Client: The target is a TfoX/Sxy family protein from Hyphomicrobiales, with the sequence MIEDPRFTAIADLFVDDSRVSHGTMMASYGLKVGGKIFAMLVGGRLVVKLPKPRVDALVAAGLAERFDPGHGRPMKEWASLIGDEPDWAGLAREAIAFVGASPVGRGLG

The starting minibinder is EKTFFEKLKEEAKSLPAEELREFLEDFKDFIYDFIEELREGGGSEEDEIAIRRALSDYNFVRNRLKRLQ

Consultant: All structures and outcomes here are computed predictions, not measurements.

Client: Is the E37A/D47S variant a tighter or looser binder than the starting design?

Consultant: Looser, in the prediction. Binder E37, on helix 2, lies against target M75 and K76 and hydrogen-bonds to the backbone of K76 and E77; alanine only grazes M75. On helix 3, serine gives up D47's salt bridge to target R73. Either loss could matter.

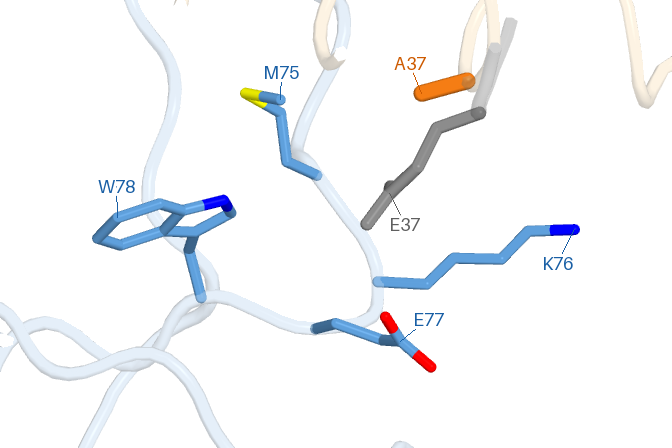
E37A near target M75, K76, E77 and W78, with the old side chain gray, the new orange and target residues blue. In every panel, a dashed line is a polar contact in that particular model; a bond that most other predictions lack is treated as absent in the text.

Client: Does L8Q/E19Q weaken or strengthen the association?

Consultant: Neither, as modelled. On helix 1, binder Q8 trades leucine's contact with target M25 for a hydrogen bond to the A27 backbone, still touching M26. Binder position 19 hardly engages the target either way.

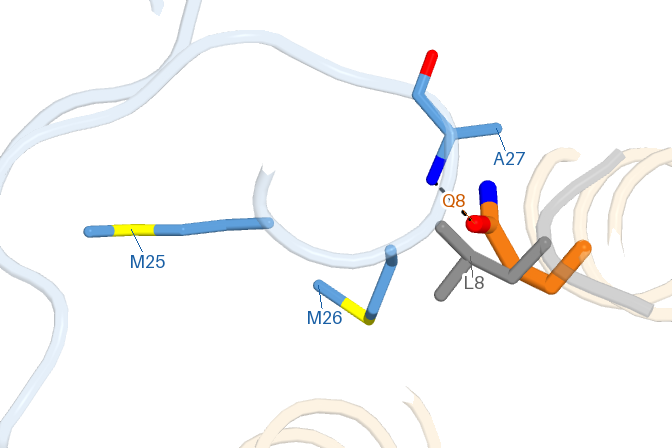
L8Q beside target M25, M26 and A27.

Client: Is D47N predicted to be the better binder?

Consultant: No, comparable. The salt bridge to target R73 becomes a hydrogen bond, so a neutral polar partner seems sufficient there.

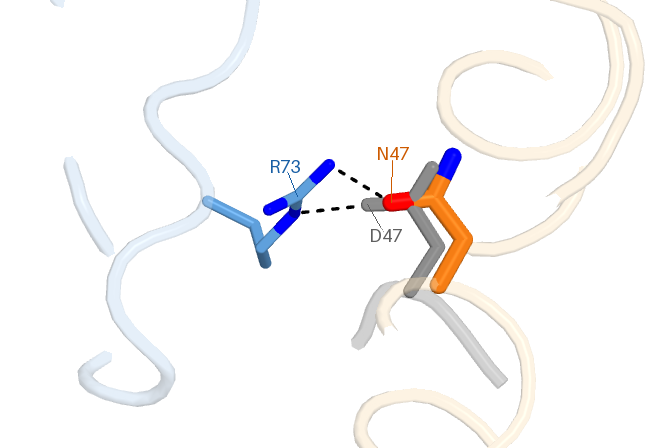
D47N beside target R73.

Client: With F4M/F23R, is binding tightened or loosened?

Consultant: Loosened, going by the prediction. Binder F4 fills a hydrophobic patch of target M26, M40, V42, F67 and P69, and methionine no longer reaches V42. Binder R23 still touches target T24 and M25, but brings a charge to a previously nonpolar contact. Either replacement may be responsible.

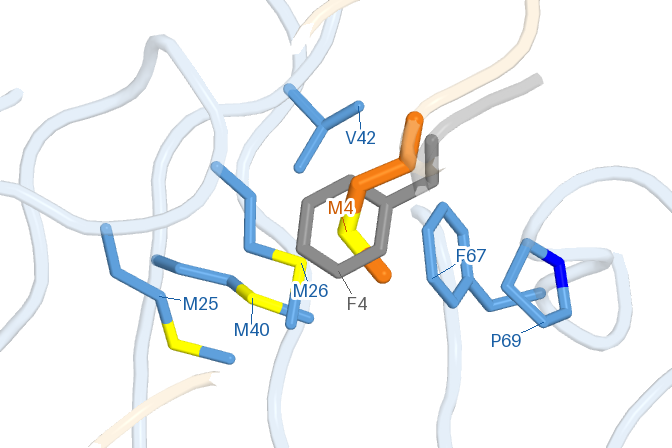
F4M among target M25, M26, M40, V42, F67 and P69.

Client: Does E37R bind more tightly or more loosely than the parent?

Consultant: More loosely, as computed. Arginine gains a salt bridge to target E77, but loses the M75 and K76 packing and the backbone hydrogen bonds, and approaches the positive K49. Those losses apparently outweigh the new charge pair.

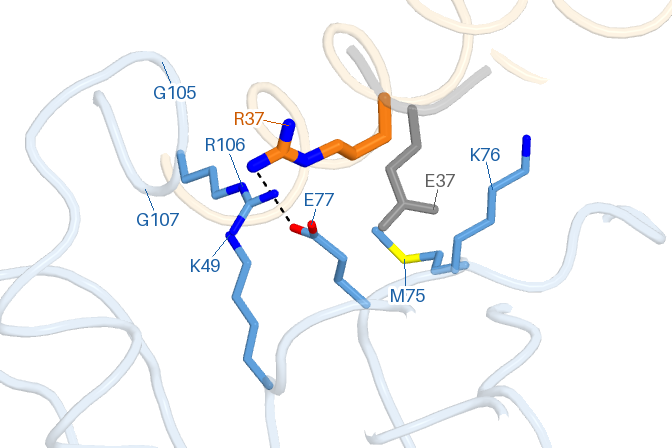
E37R with target K49, M75 to E77, and G105 to G107.

Client: Is the association weaker or stronger with E11W/G41Y?

Consultant: Predicted weaker. Binder W11 rests on target T24 and A27, giving up glutamate's hydrogen bonds to the M26 and A27 backbone. Y41, in a binder loop, adds contacts with target K52, K76 and E77, while binder F4 loses target M40. The added bulk may disturb the fit.

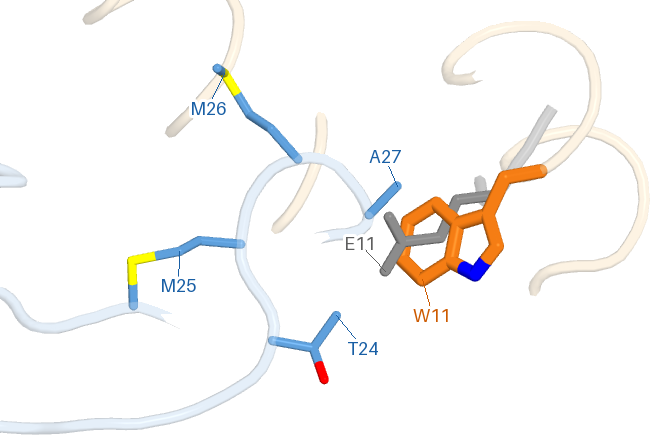
E11W beside target T24, M25, M26 and A27.

Client: Should T3E/E19D be the better binder?

Consultant: No, predicted comparable. Binder E3 stays against target G70 and hydrogen-bonds to the H71 backbone, and binder D19 settles against target T24. These peripheral contacts seem to add little.

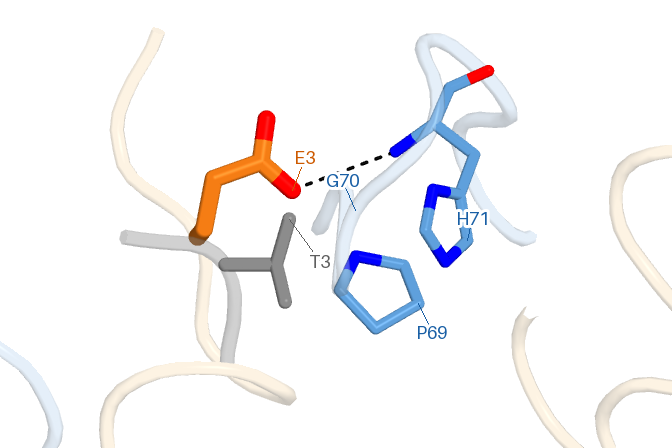
T3E beside target P69, G70 and H71.

Client: Does E37D tighten or loosen binding?

Consultant: It tightens it in the model, so this variant becomes the parent. Aspartate keeps the M75 and K76 packing, hydrogen-bonds to the target's K76 backbone and gains a salt bridge with that lysine. Binder D33 also picks up a hydrogen bond to target W78. The shorter acid probably fits this loop better.

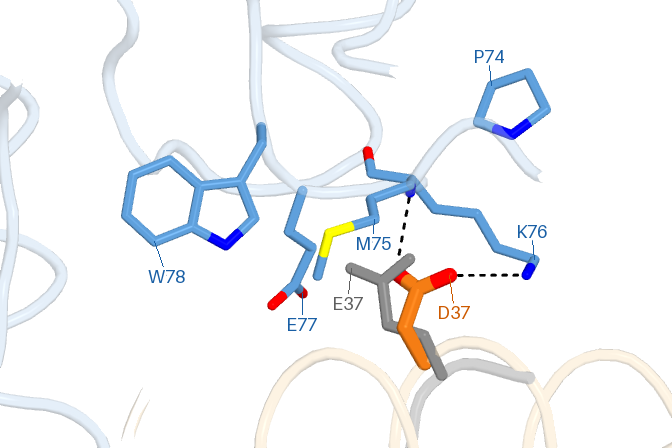
E37D beside target P74, M75, K76, E77 and W78.

Client: Against the new parent, is T3V/F5I tighter or looser?

Consultant: Neither; predicted affinity is about the same. Binder V3 still meets target G70, and I5 packs against target P69, with a backbone hydrogen bond to it. Position 5 evidently need not be aromatic.

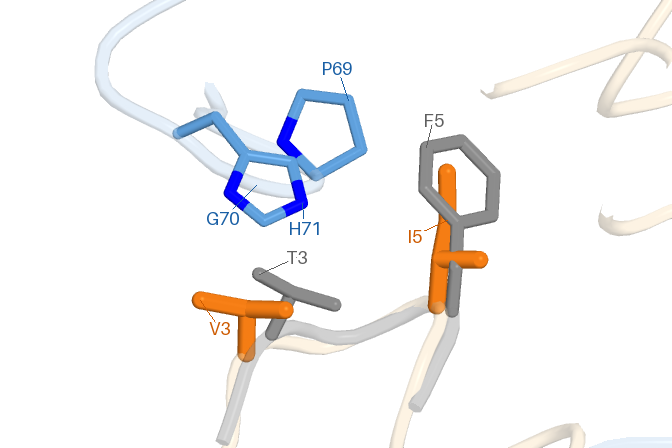
T3V and F5I beside target P69, G70 and H71.

Client: Does E36N/R53P weaken or strengthen the association?

Consultant: It is expected to weaken it. Binder position 36 loses only a glancing contact with target R106, and P53 touches target H71 as arginine does. The contacts don't explain this, though proline may strain helix 3.

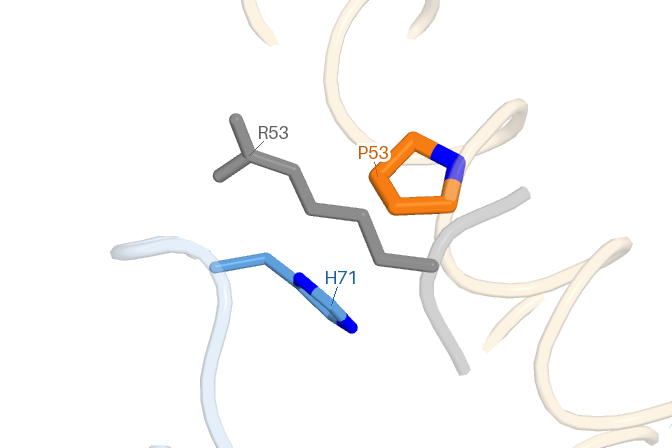
R53P beside target H71.

Client: Is D37E/S44D predicted to bind better?

Consultant: No, worse. Binder loop residue D44 and nearby E46 gain salt bridges to target R73. But restoring glutamate at 37 forfeits the K76 salt bridge, and binder D33's bond to target W78 disappears. That mirrors E37D, making the reversal the likely cause.

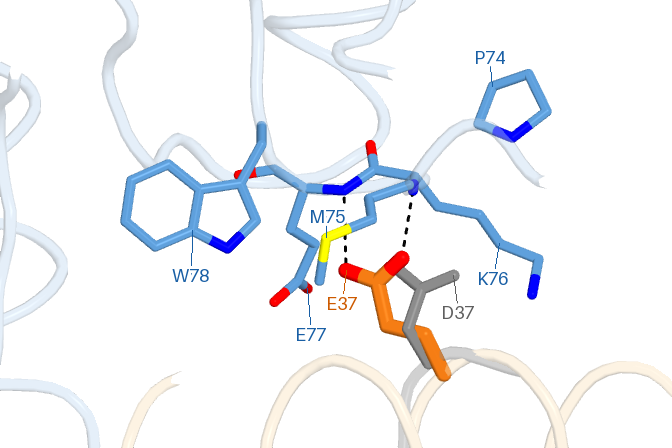
D37E beside target P74, M75, K76, E77 and W78.

Client: With E11Y/F23Q, is binding tightened or loosened?

Consultant: Greatly tightened, by the prediction, and both replacements join D37 in the parent. On helix 2, binder Q23 exchanges phenylalanine's packing for hydrogen bonds to the backbone of target T24, M26 and A27. Y11 gives up glutamate's bond to M26 and lies against T24 and A27, while binder D26 and F27 close onto target M26. An amide can both donate and accept hydrogen bonds, which suits exposed backbone. Tryptophan at 11 makes similar contacts in a poorer variant, so the pairing may matter, but neither replacement is tested alone.

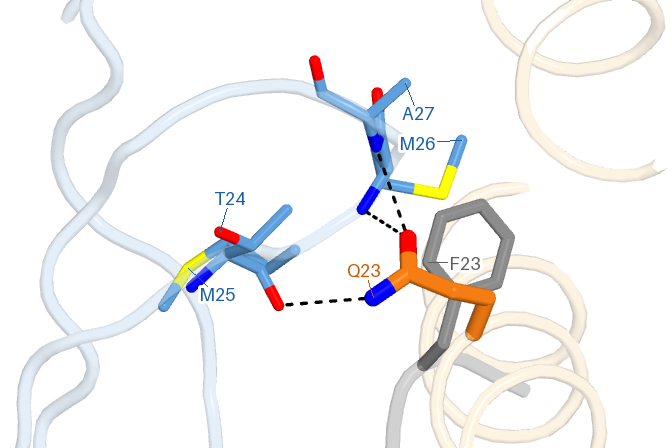
F23Q beside target T24, M25, M26 and A27.

Client: Relative to that parent, is F5L/D33E tighter or looser?

Consultant: Far looser, as modelled. Binder L5 keeps target P69 but loses H71. Binder E33 retains the salt bridge to target K49 and the hydrogen bond to W78, yet reaches M75 and approaches the negative E77, while binder D37 loses its bond to the E77 backbone. The longer acid may crowd this site.

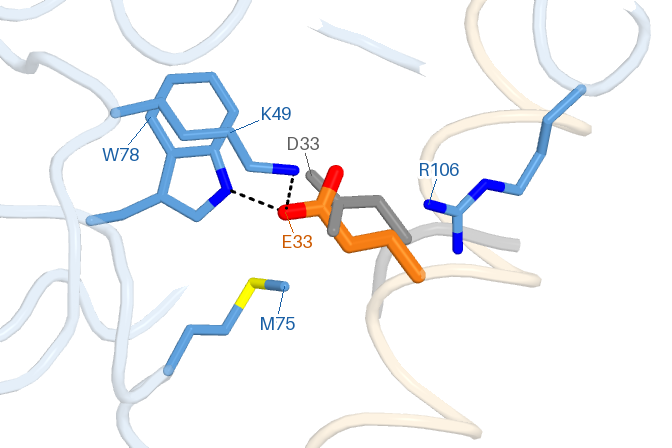
D33E among target K49, M75, W78 and R106.

Client: Does F30I/D33E weaken or strengthen the association?

Consultant: It weakens it greatly in the prediction. Binder F30, on helix 2, spans target M26, P69, M75 and W78; isoleucine reaches only M26 and W78. E33 again sits near target E77. Both replacements could contribute.

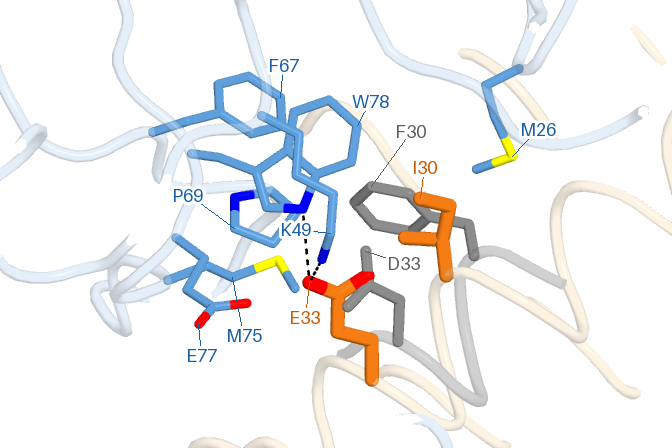
D33E and F30I among target M26, K49, F67, P69, M75, E77 and W78.

Client: Is F5L/R53L expected to be the better binder?

Consultant: No, comparable. Binder L5 holds target P69, and L53 takes over arginine's contact with target H71. Since leucine at 5 is tolerated here, D33E is the likelier cause of the F5L/D33E drop.

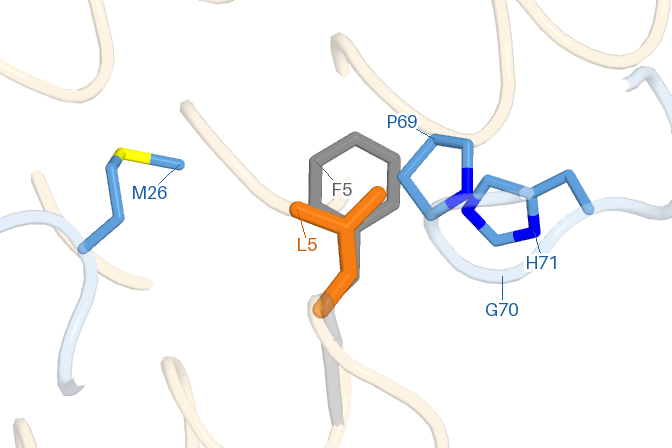
F5L beside target M26, P69, G70 and H71.

Client: Does F30I/E36R tighten or loosen binding?

Consultant: It loosens it sharply, as computed. Binder R36 gains a salt bridge to target E77, but I30 loses target P69 and W78, and binder D33's bond to W78 goes too. Both F30I variants fare badly, suggesting that the broad ring matters, although neither isolates it.

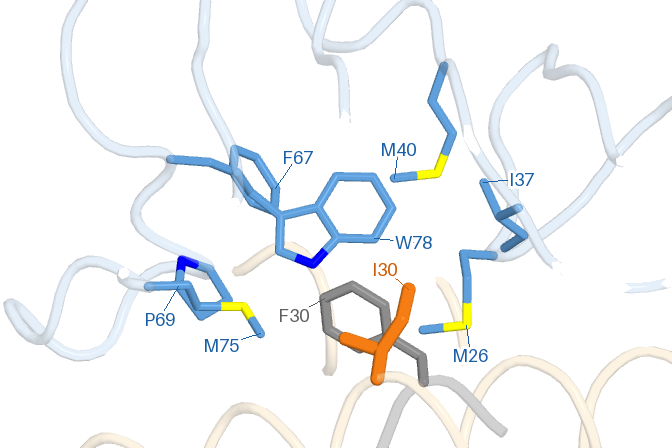
F30I among target M26, I37, M40, F67, P69, M75 and W78.

Client: Is F5S tighter or looser than the parent?

Consultant: Predicted to be far looser. Serine keeps the backbone hydrogen bond to target P69 but loses the packing on P69 and H71. Binder F4's bond to P69 and Q23's bond to target A27 also vanish. Since variants with leucine or isoleucine can hold level, hydrophobic bulk seems to be what position 5 supplies.

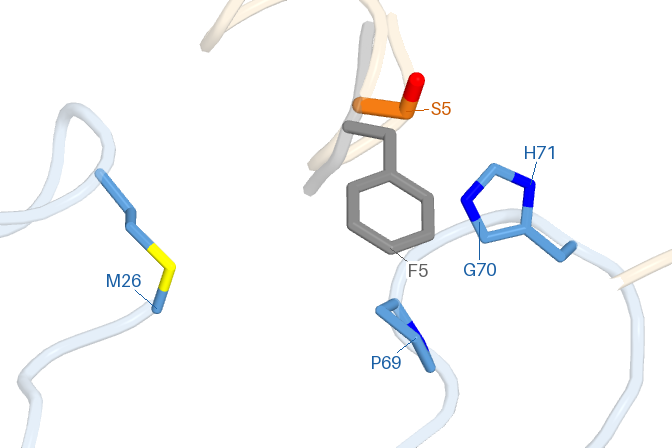
F5S beside target M26, P69, G70 and H71.

Client: Which design is best overall?

Consultant: The one carrying E11Y/F23Q/E37D, predicted to bind far better than the start, with a confidently modelled interface. Its sequence is EKTFFEKLKEYAKSLPAEELREQLEDFKDFIYDFIEDLREGGGSEEDEIAIRRALSDYNFVRNRLKRLQ

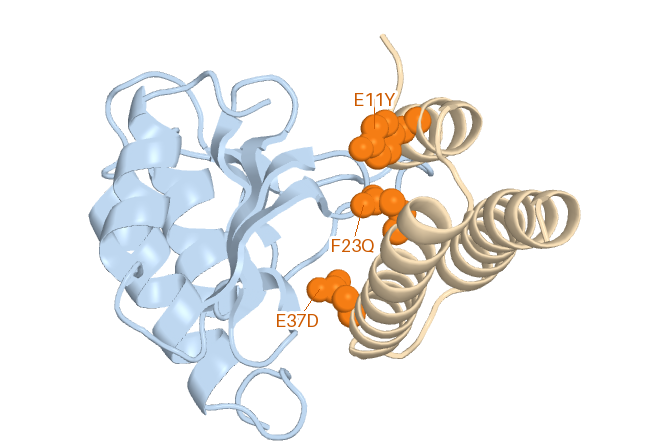
The final complex, with the target pale blue, the binder pale orange and side chains changed from the start as orange spheres.

Client: What does this target want from a binder?

Consultant: The predictions favor a hydrophobic core with closely fitted polar contacts around it. Binder F4 and F30 cover the target surface formed by M26, M40, V42, F67, P69, M75 and W78, and position 5 needs a sizeable hydrophobic side chain against P69. Binder Q23 together with Y11 suits the target's T24 to A27 stretch. Short acids are favored at binder 33, facing target K49 and W78, and at 37, facing target K76. Binder positions 3, 8, 19 and 47 tolerate the replacements tried, apart from doubt over serine at 47.

The predictions argue against serine at 5 and arginine at 37, and probably against shrinking F30, lengthening either short acid or putting proline in helix 3. An extra salt bridge does not appear to repay lost packing or backbone hydrogen bonds.